Fitting a nanobody to a helical site on a DUF433 protein

A site that mixes nonpolar and charged groups poses a chemical problem: a binder must shield the nonpolar surface from water without burying charges that have no partner. This site, on a bacterial DUF433 domain-containing protein, presents leucine, tyrosine and alanine on a helix, with acidic and basic side chains close by.

Target sequence: MATAFRIPAAVEVVSDPEILGGWPCVAGTRIPAETILLYIKAGAPVAEIVTDYPTLPFGGVDAVRRWAEREGRL

Starting nanobody sequence: QVQLQESGGGLVQAGGSLRLSCTTSGFTDSIGLLSWFRQAPGEEREFVGSILFIVDKIRYADSVKGRFTISRDNAKNTFYLQMNSLKTEDTAVYYCAALMEDGRQWYWGQGTQVTVSS

Modelled complex:
Amino acid sequence: MATAFRIPAAVEVVSDPEILGGWPCVAGTRIPAETILLYIKAGAPVAEIVTDYPTLPFGGVDAVRRWAEREGRL
Amino acid sequence: QVQLQESGGGLVQAGGSLRLSCTTSGFTDSIGLLSWFRQAPGEEREFVGSILFIVDKIRYADSVKGRFTISRDNAKNTFYLQMNSLKTEDTAVYYCAALMEDGRQWYWGQGTQVTVSS
């Protein structure tokens, strides 16, 4: 059993059609990836982002950064 | 055509004040973030401050905190950088830059020179 490769799964940006019509959000939340991207590009420290979005999971900012890199938005 | 135009640069003595303006035009979608940067000859471009429009939050680089103030006049599509207690190390070309709400594209002004003499 390869449980070490799957637990815990890294937080990712997902497009779930039942959440904001499929708009990219941090998994497990209704927080749009684009909103977090603007904070990142504003130079906001992670602590400020988490204060404004307390339901953002650990690793959520990293997830948006990886998503933004894949999307060519960085 | 999307444009940003900086103005208000010039020569000022150390300890003096200067107000820069950034006028925006031609934007069809909402700006998400507006930032001021500066670049001295032979150096990398340096963040000065920004306003994040989604939450109306303003941030400053530590080097200018307490001396510089960002403000806006929505009726004129104009953003300001009020620079007080200027130092010779503030000498640079100052740029405004706007990022659209989708985070995809930055638009840059041409820059305005600020020279602080001792």

Residues are numbered sequentially along each chain, not by an antibody scheme. All structures and outcomes are computed, so each verdict describes a predicted interface that no experiment has tested.

At the start, the nanobody's CDR1 loop places Leu33 against target Lys41 and Ala42. In CDR2, Leu52, Ile54 and Val55 together cover target Thr35, Leu38 and Tyr39, while Lys57 and Arg59 pair with target acids. CDR3 reaches from target Leu38 and Lys41 to Glu71 and Arg73. Each design is made from, and compared with, the best so far, called the current lead.

Design 1. Leu52→Trp in CDR2 and Leu99→Ile in CDR3 are together predicted to be severely harmful. In the current lead, both leucines touch target Leu38, with Leu52 also meeting target Tyr39 and Leu99 target Lys41. The variant has no reliable binding pose. The large indole may crowd the helix, but its effect cannot be separated from that of the isoleucine.

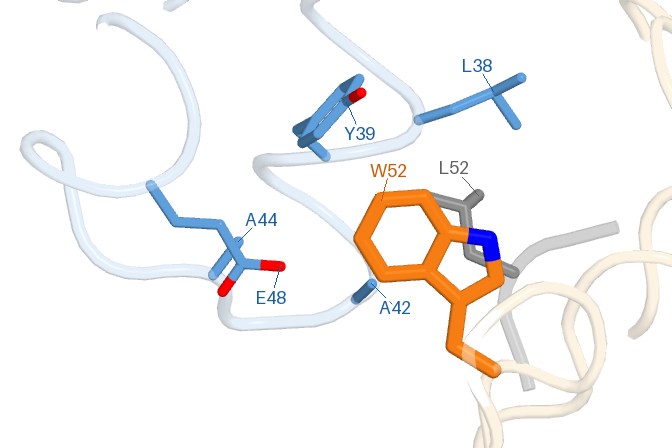
Leu52→Trp, with the old side chain gray, the new one orange, and target Leu38, Tyr39, Ala42, Ala44 and Glu48 blue. These views use one predicted model apiece and draw its polar contacts as dashes; some don't hold up in repeat predictions, and the text doesn't count them.

Design 2. Combining Leu33→Asp in CDR1 with Gly103→Asp in CDR3 is predicted to do great harm. Leu33 ordinarily rests on target Lys41 and Ala42, and the Gly103 backbone hydrogen-bonds to the same lysine. With the aspartates, no convincing complex emerges. Removing water from the carboxylates may cost more than the nearby lysine repays, though either substitution could be responsible.

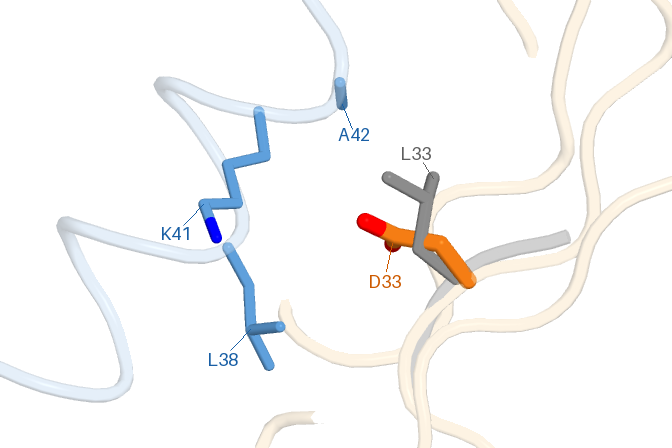
Leu33→Asp, laid onto the earlier design's pose, beside target Leu38, Lys41 and Ala42.

Design 3. Trp106→Glu in CDR3 is predicted to be harmful. The tryptophan only grazes target Lys41, yet the glutamate variant cannot be placed with confidence. So slight a contact does not explain the result; the ring may instead support the nanobody's own loop.

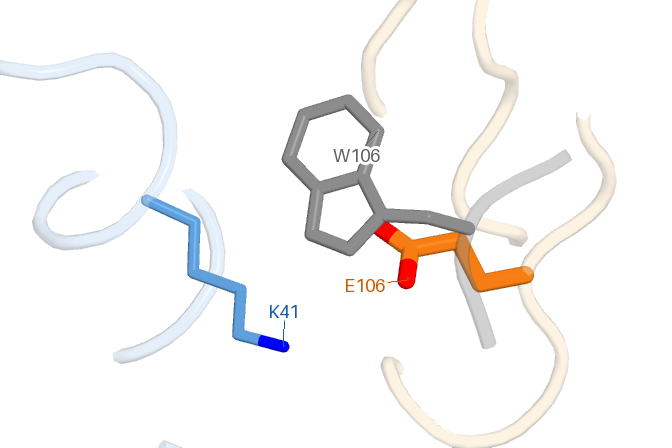
Trp106→Glu, shown with target Lys41.

Design 4. Met100→Leu in CDR3 is predicted to be helpful, and this design becomes the current lead. Both side chains merely brush target Leu38, so direct contact offers no explanation. One possibility is that a residue less flexible than methionine steadies the loop.

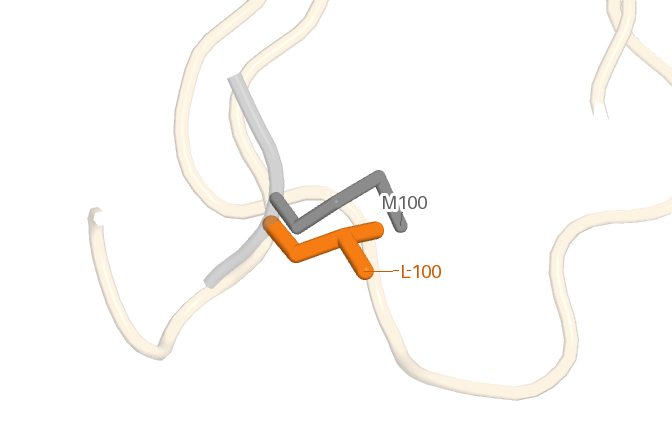
Met100→Leu, with no target residue close enough to draw.

Design 5. For Gly103→Leu in CDR3, the predicted effect is severely harmful. The glycine backbone hydrogen-bonds to target Lys41, whereas the leucine variant finds no dependable pose. Glycine fits tight spaces and adopts backbone angles that other residues resist, and either property may matter here.

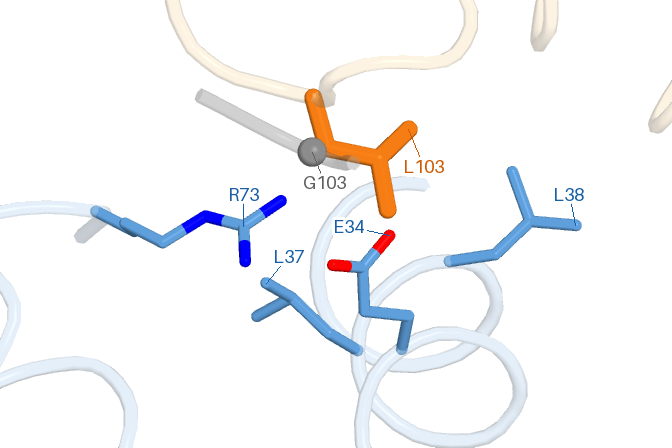
Gly103→Leu, with target Glu34, Leu37, Leu38 and Arg73.

Design 6. Leu33→Asn in CDR1 is predicted to be very harmful. Leucine's packing against target Lys41 and Ala42 gives way to an uncertain placement of the whole nanobody. Asparagine is similar in size but polar, which suggests that the alanine methyl and the lysine's hydrocarbon stem need a nonpolar partner.

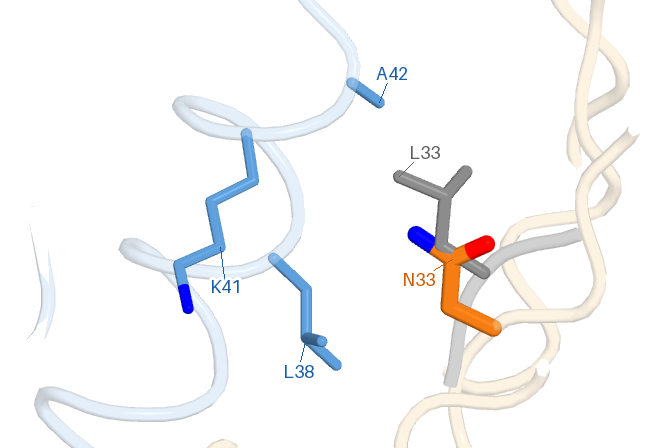
Leu33→Asn, next to target Leu38, Lys41 and Ala42.

Design 7. Leu52→Pro in CDR2 is predicted to be highly harmful. Leucine lies across target Leu38 and Tyr39, and with proline no trustworthy complex is obtained. Proline has less reach, restricts the backbone and lacks an amide hydrogen, so it may spoil both the packing and the local fold.

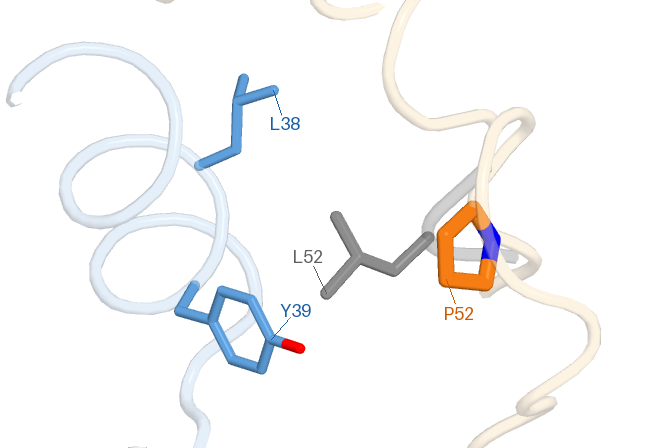
Leu52→Pro, laid onto the earlier design's pose, with target Leu38 and Tyr39.

Design 8. At the same position, Leu52→Ile is predicted to be helpful and is carried forward. Isoleucine keeps the contacts with target Leu38 and Tyr39 and adds Ala42. Binder Lys57 now meets target Tyr39, and binder Arg59 and Arg104 gain hydrogen bonds to the target backbone at Ala42 and Glu71, respectively, although Ile54 and Leu99 lose their hold on target Leu38. Because leucine and isoleucine are isomers, the benefit probably comes from shape.

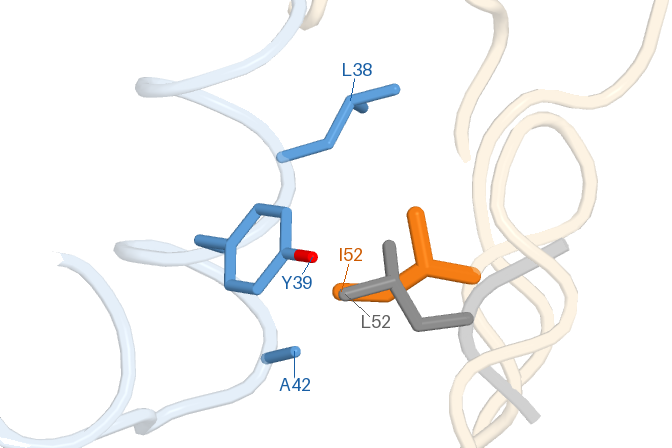
Leu52→Ile, beside target Leu38, Tyr39 and Ala42.

Design 9. Ser50→Asp in CDR2 is predicted to be severely harmful. The small serine scarcely reaches target Ala42, and the aspartate variant has no well-defined pose. A larger, charged group probably fits poorly beside an alanine that cannot balance its charge.

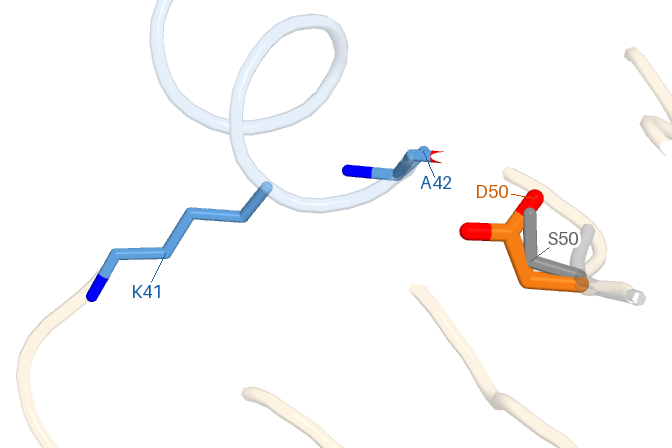
Ser50→Asp, laid onto the earlier design's pose, near target Lys41 and Ala42.

Design 10. With Val55→Pro in CDR2, the prediction is of great harm. Proline touches target Tyr39 just as valine does. Binder Leu33 loses target Lys41, while binder Lys57 and Leu99 gain packing on target Asp52 and Leu38, respectively. These mixed changes do not account for so large a penalty, which may reflect backbone strain.

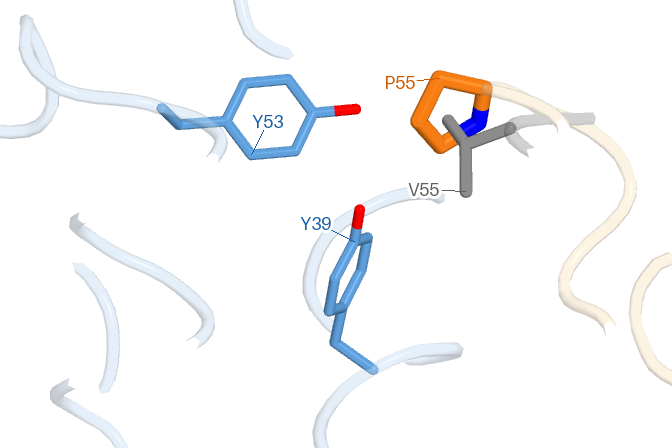
Val55→Pro, with target Tyr39 and Tyr53.

Design 11. Phe53→Thr in CDR2 is predicted to be helpful and joins the current lead. Neither residue makes a persistent target contact, but the neighboring Ile54 regains its packing against target Leu38. The benefit therefore seems indirect, perhaps because a smaller residue lets the loop settle against the helix.

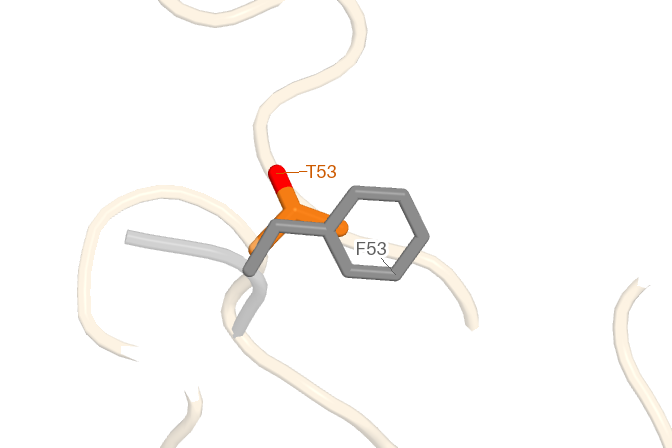
Phe53→Thr, with no target residue within drawing range.

Design 12. Leu33→Ile in CDR1 and Glu101→Arg in CDR3 are jointly predicted to be helpful, and both are kept. Ile33 retains target Lys41 and Ala42 and adds Leu38, while residue 101 only skims target Glu34 and Leu38 before and after. Binder Arg59 loses packing on target Glu48, and binder Arg104 its salt bridge to target Glu71. Broader nonpolar contact or a more suitable charge near target Glu34 could outweigh these losses, but neither substitution is tested alone.

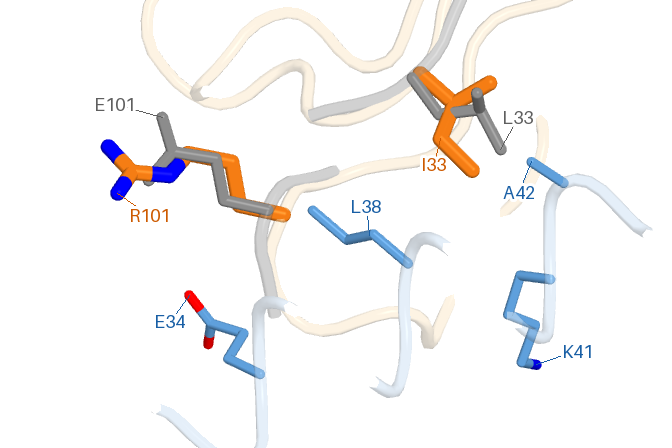
Leu33→Ile and Glu101→Arg, with target Glu34, Leu38, Lys41 and Ala42.

Design 13. Gly103→Ile in CDR3 is predicted to be very harmful. The backbone hydrogen bond to target Lys41 is reduced to a glancing contact. On either side, binder Asp102 and Arg104 lose their respective hydrogen bonds to target Arg73 and Glu71. Together with design 5, this suggests that the loop cannot keep its arrangement with a bulky residue here.

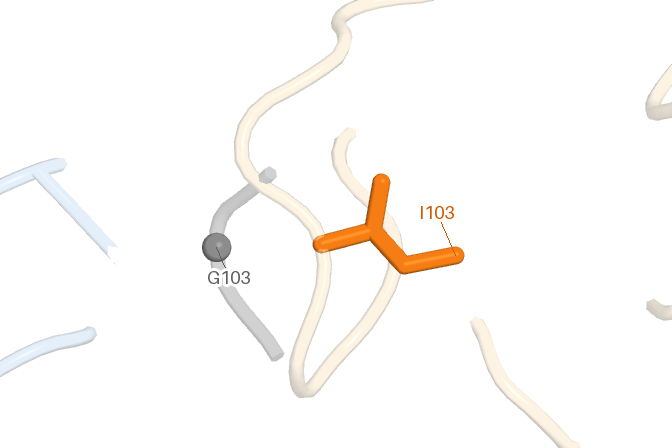
Gly103→Ile, with the old binder laid onto the new pose and no target residue near enough to draw.

Design 14. Lys57→Gly in CDR2 is predicted to be harmful. Lysine lies against target Tyr39 and Glu48 and forms salt bridges with Glu48 and Asp52; glycine makes no lasting contact. Binder Val55 picks up target Tyr39, but that apparently cannot replace a side chain supplying both packing and complementary charge.

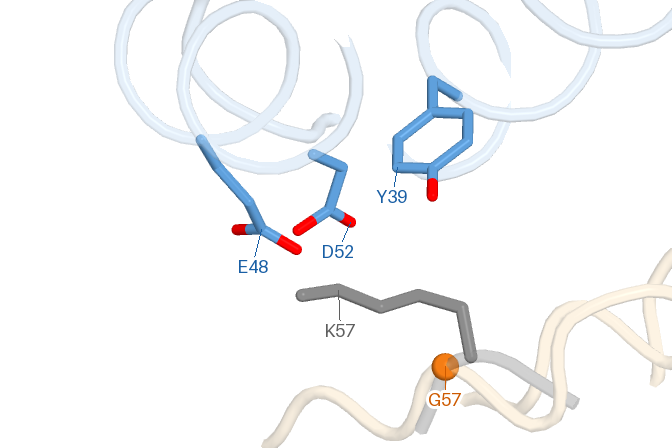
Lys57→Gly, facing target Tyr39, Glu48 and Asp52.

Design 15. For Leu99→Arg in CDR3, severe harm is predicted. Arginine preserves the packing on target Lys41 and hydrogen-bonds to its backbone, but brings a positive charge close to the lysine's own. Binder Asp102 and Arg104 also lose their hydrogen bonds to target Arg73 and Glu71. Repulsion and a displaced loop plausibly outweigh the new bond.

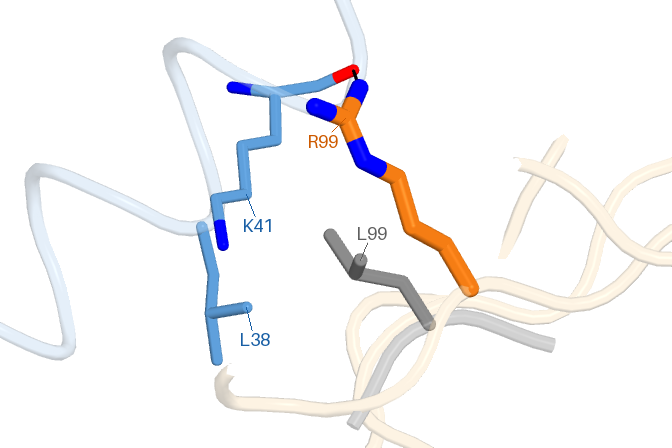
Leu99→Arg, beside target Leu38 and Lys41.

Design 16. Leu100→Tyr in CDR3 is predicted to be harmless but no real gain, so the current lead stands. Tyrosine, like leucine, makes only marginal contact with target Leu38, while binder Val55 gains packing on target Tyr39. This peripheral position appears to have room for a ring.

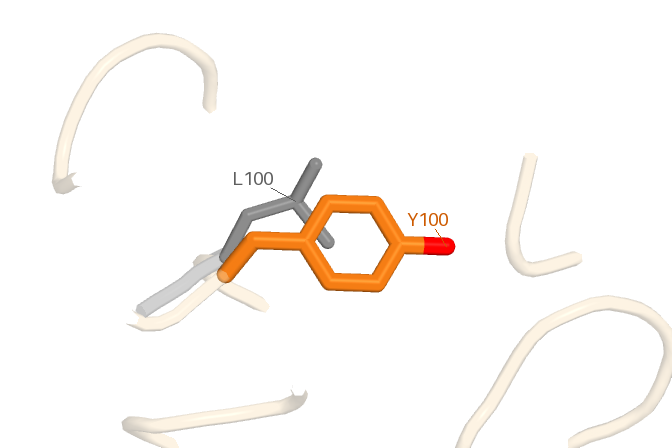
Leu100→Tyr, with no target residue close enough to appear.

Design 17. Leu99→Tyr in CDR3 is predicted to be harmful. Tyrosine keeps target Lys41 and adds Leu38, and binder Arg101 and Arg104 gain hydrogen bonds to target Arg73 and Gly72, respectively. However, the backbones of binder Asp102 and Gly103 lose theirs to target Arg73 and Lys41. The ring may push the loop into a less favorable arrangement despite the added contacts.

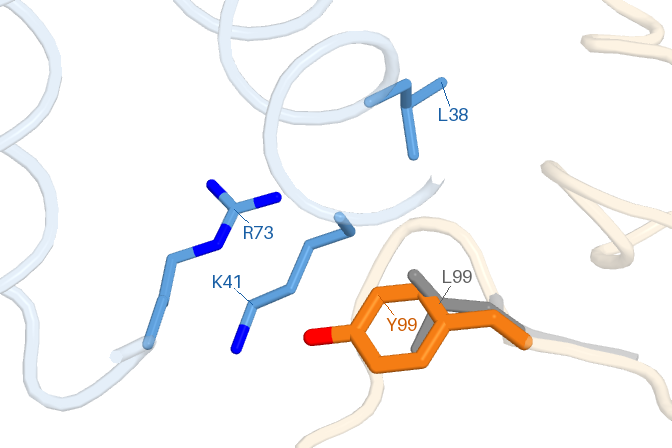
Leu99→Tyr, with target Leu38, Lys41 and Arg73.

Design 18. In CDR2, Arg59→Tyr has a harmful predicted effect. Arginine touches target Ala44, hydrogen-bonds to the Ala42 backbone and forms a salt bridge with Glu48. Tyrosine instead lies over target Ala42, Ala44 and Pro45, and binder Lys57 also loses its bridge to Glu48. Leaving that acid unpaired probably costs more than is recovered elsewhere, including a hydrogen bond from binder Ser50 to the target Ala42 backbone.

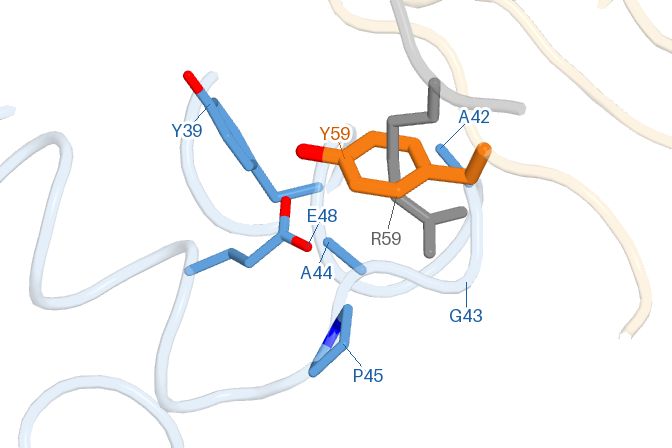
Arg59→Tyr, among target Tyr39, Ala42, Gly43, Ala44, Pro45 and Glu48.

Design 19. Leu100→Phe in CDR3 is predicted to be harmless, with essentially no change, and leucine is retained. Both residues only graze target Leu38. As with tyrosine, the extra aromatic surface seems to find little to cover.

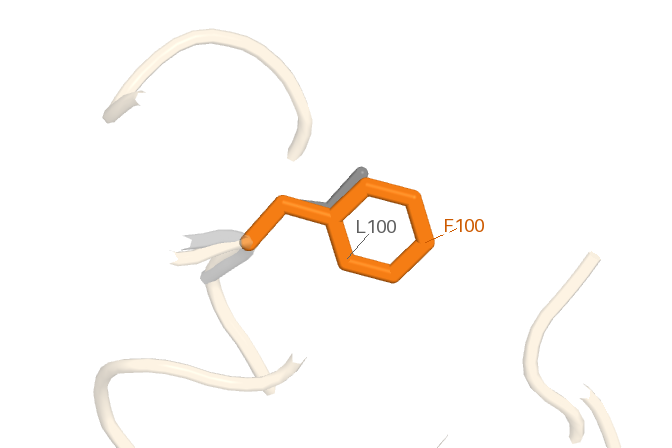
Leu100→Phe, with no target residue near enough to show.

The best design overall is design 12, whose predicted interface is confidently modelled and far better than that of the start. It carries Leu33→Ile, Leu52→Ile, Phe53→Thr, Met100→Leu and Glu101→Arg.

Final nanobody sequence: QVQLQESGGGLVQAGGSLRLSCTTSGFTDSIGILSWFRQAPGEEREFVGSIITIVDKIRYADSVKGRFTISRDNAKNTFYLQMNSLKTEDTAVYYCAALLRDGRQWYWGQGTQVTVSS

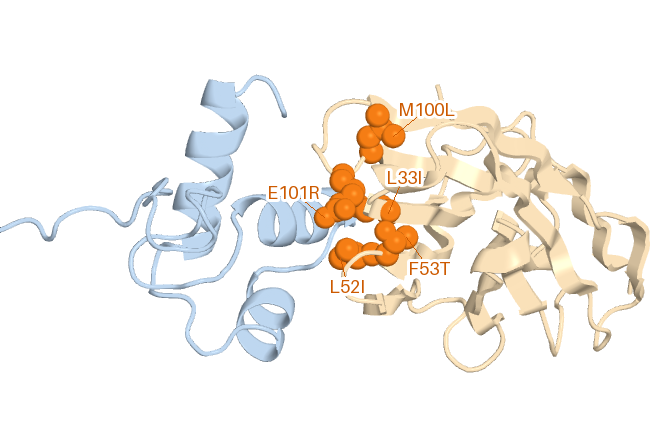
The whole final complex, with the target pale blue, the binder pale orange and the side chains that differ from the start as orange spheres.

Against this target, the predictions favor a compact nonpolar center. Binder Ile33, Ile52 and Ile54 cover target Thr35, Leu38, Tyr39, Lys41 and Ala42. Isoleucine is preferred to leucine at position 52, while its advantage at 33 is seen only together with Arg101. Beside this center, the long, positive side chains of binder Lys57 and Arg59 are favored as partners for the acidic patch of target Glu48 and Asp52.

In CDR3, the predictions favor Leu99 against target Lys41 and glycine at 103, an arrangement that preserves the loop's hydrogen bonds to target Lys41, Glu71 and Arg73. Binder positions with little direct contact also matter: threonine is preferred to phenylalanine at 53, Trp106 is worth keeping, and leucine, tyrosine and phenylalanine serve about equally at 100. The changes to avoid in the binder are a polar residue at 33, an acid at 50 or 106, proline at 52 or 55, loss of the basic side chain at 57 or 59, arginine or tyrosine at 99, and bulk at 103.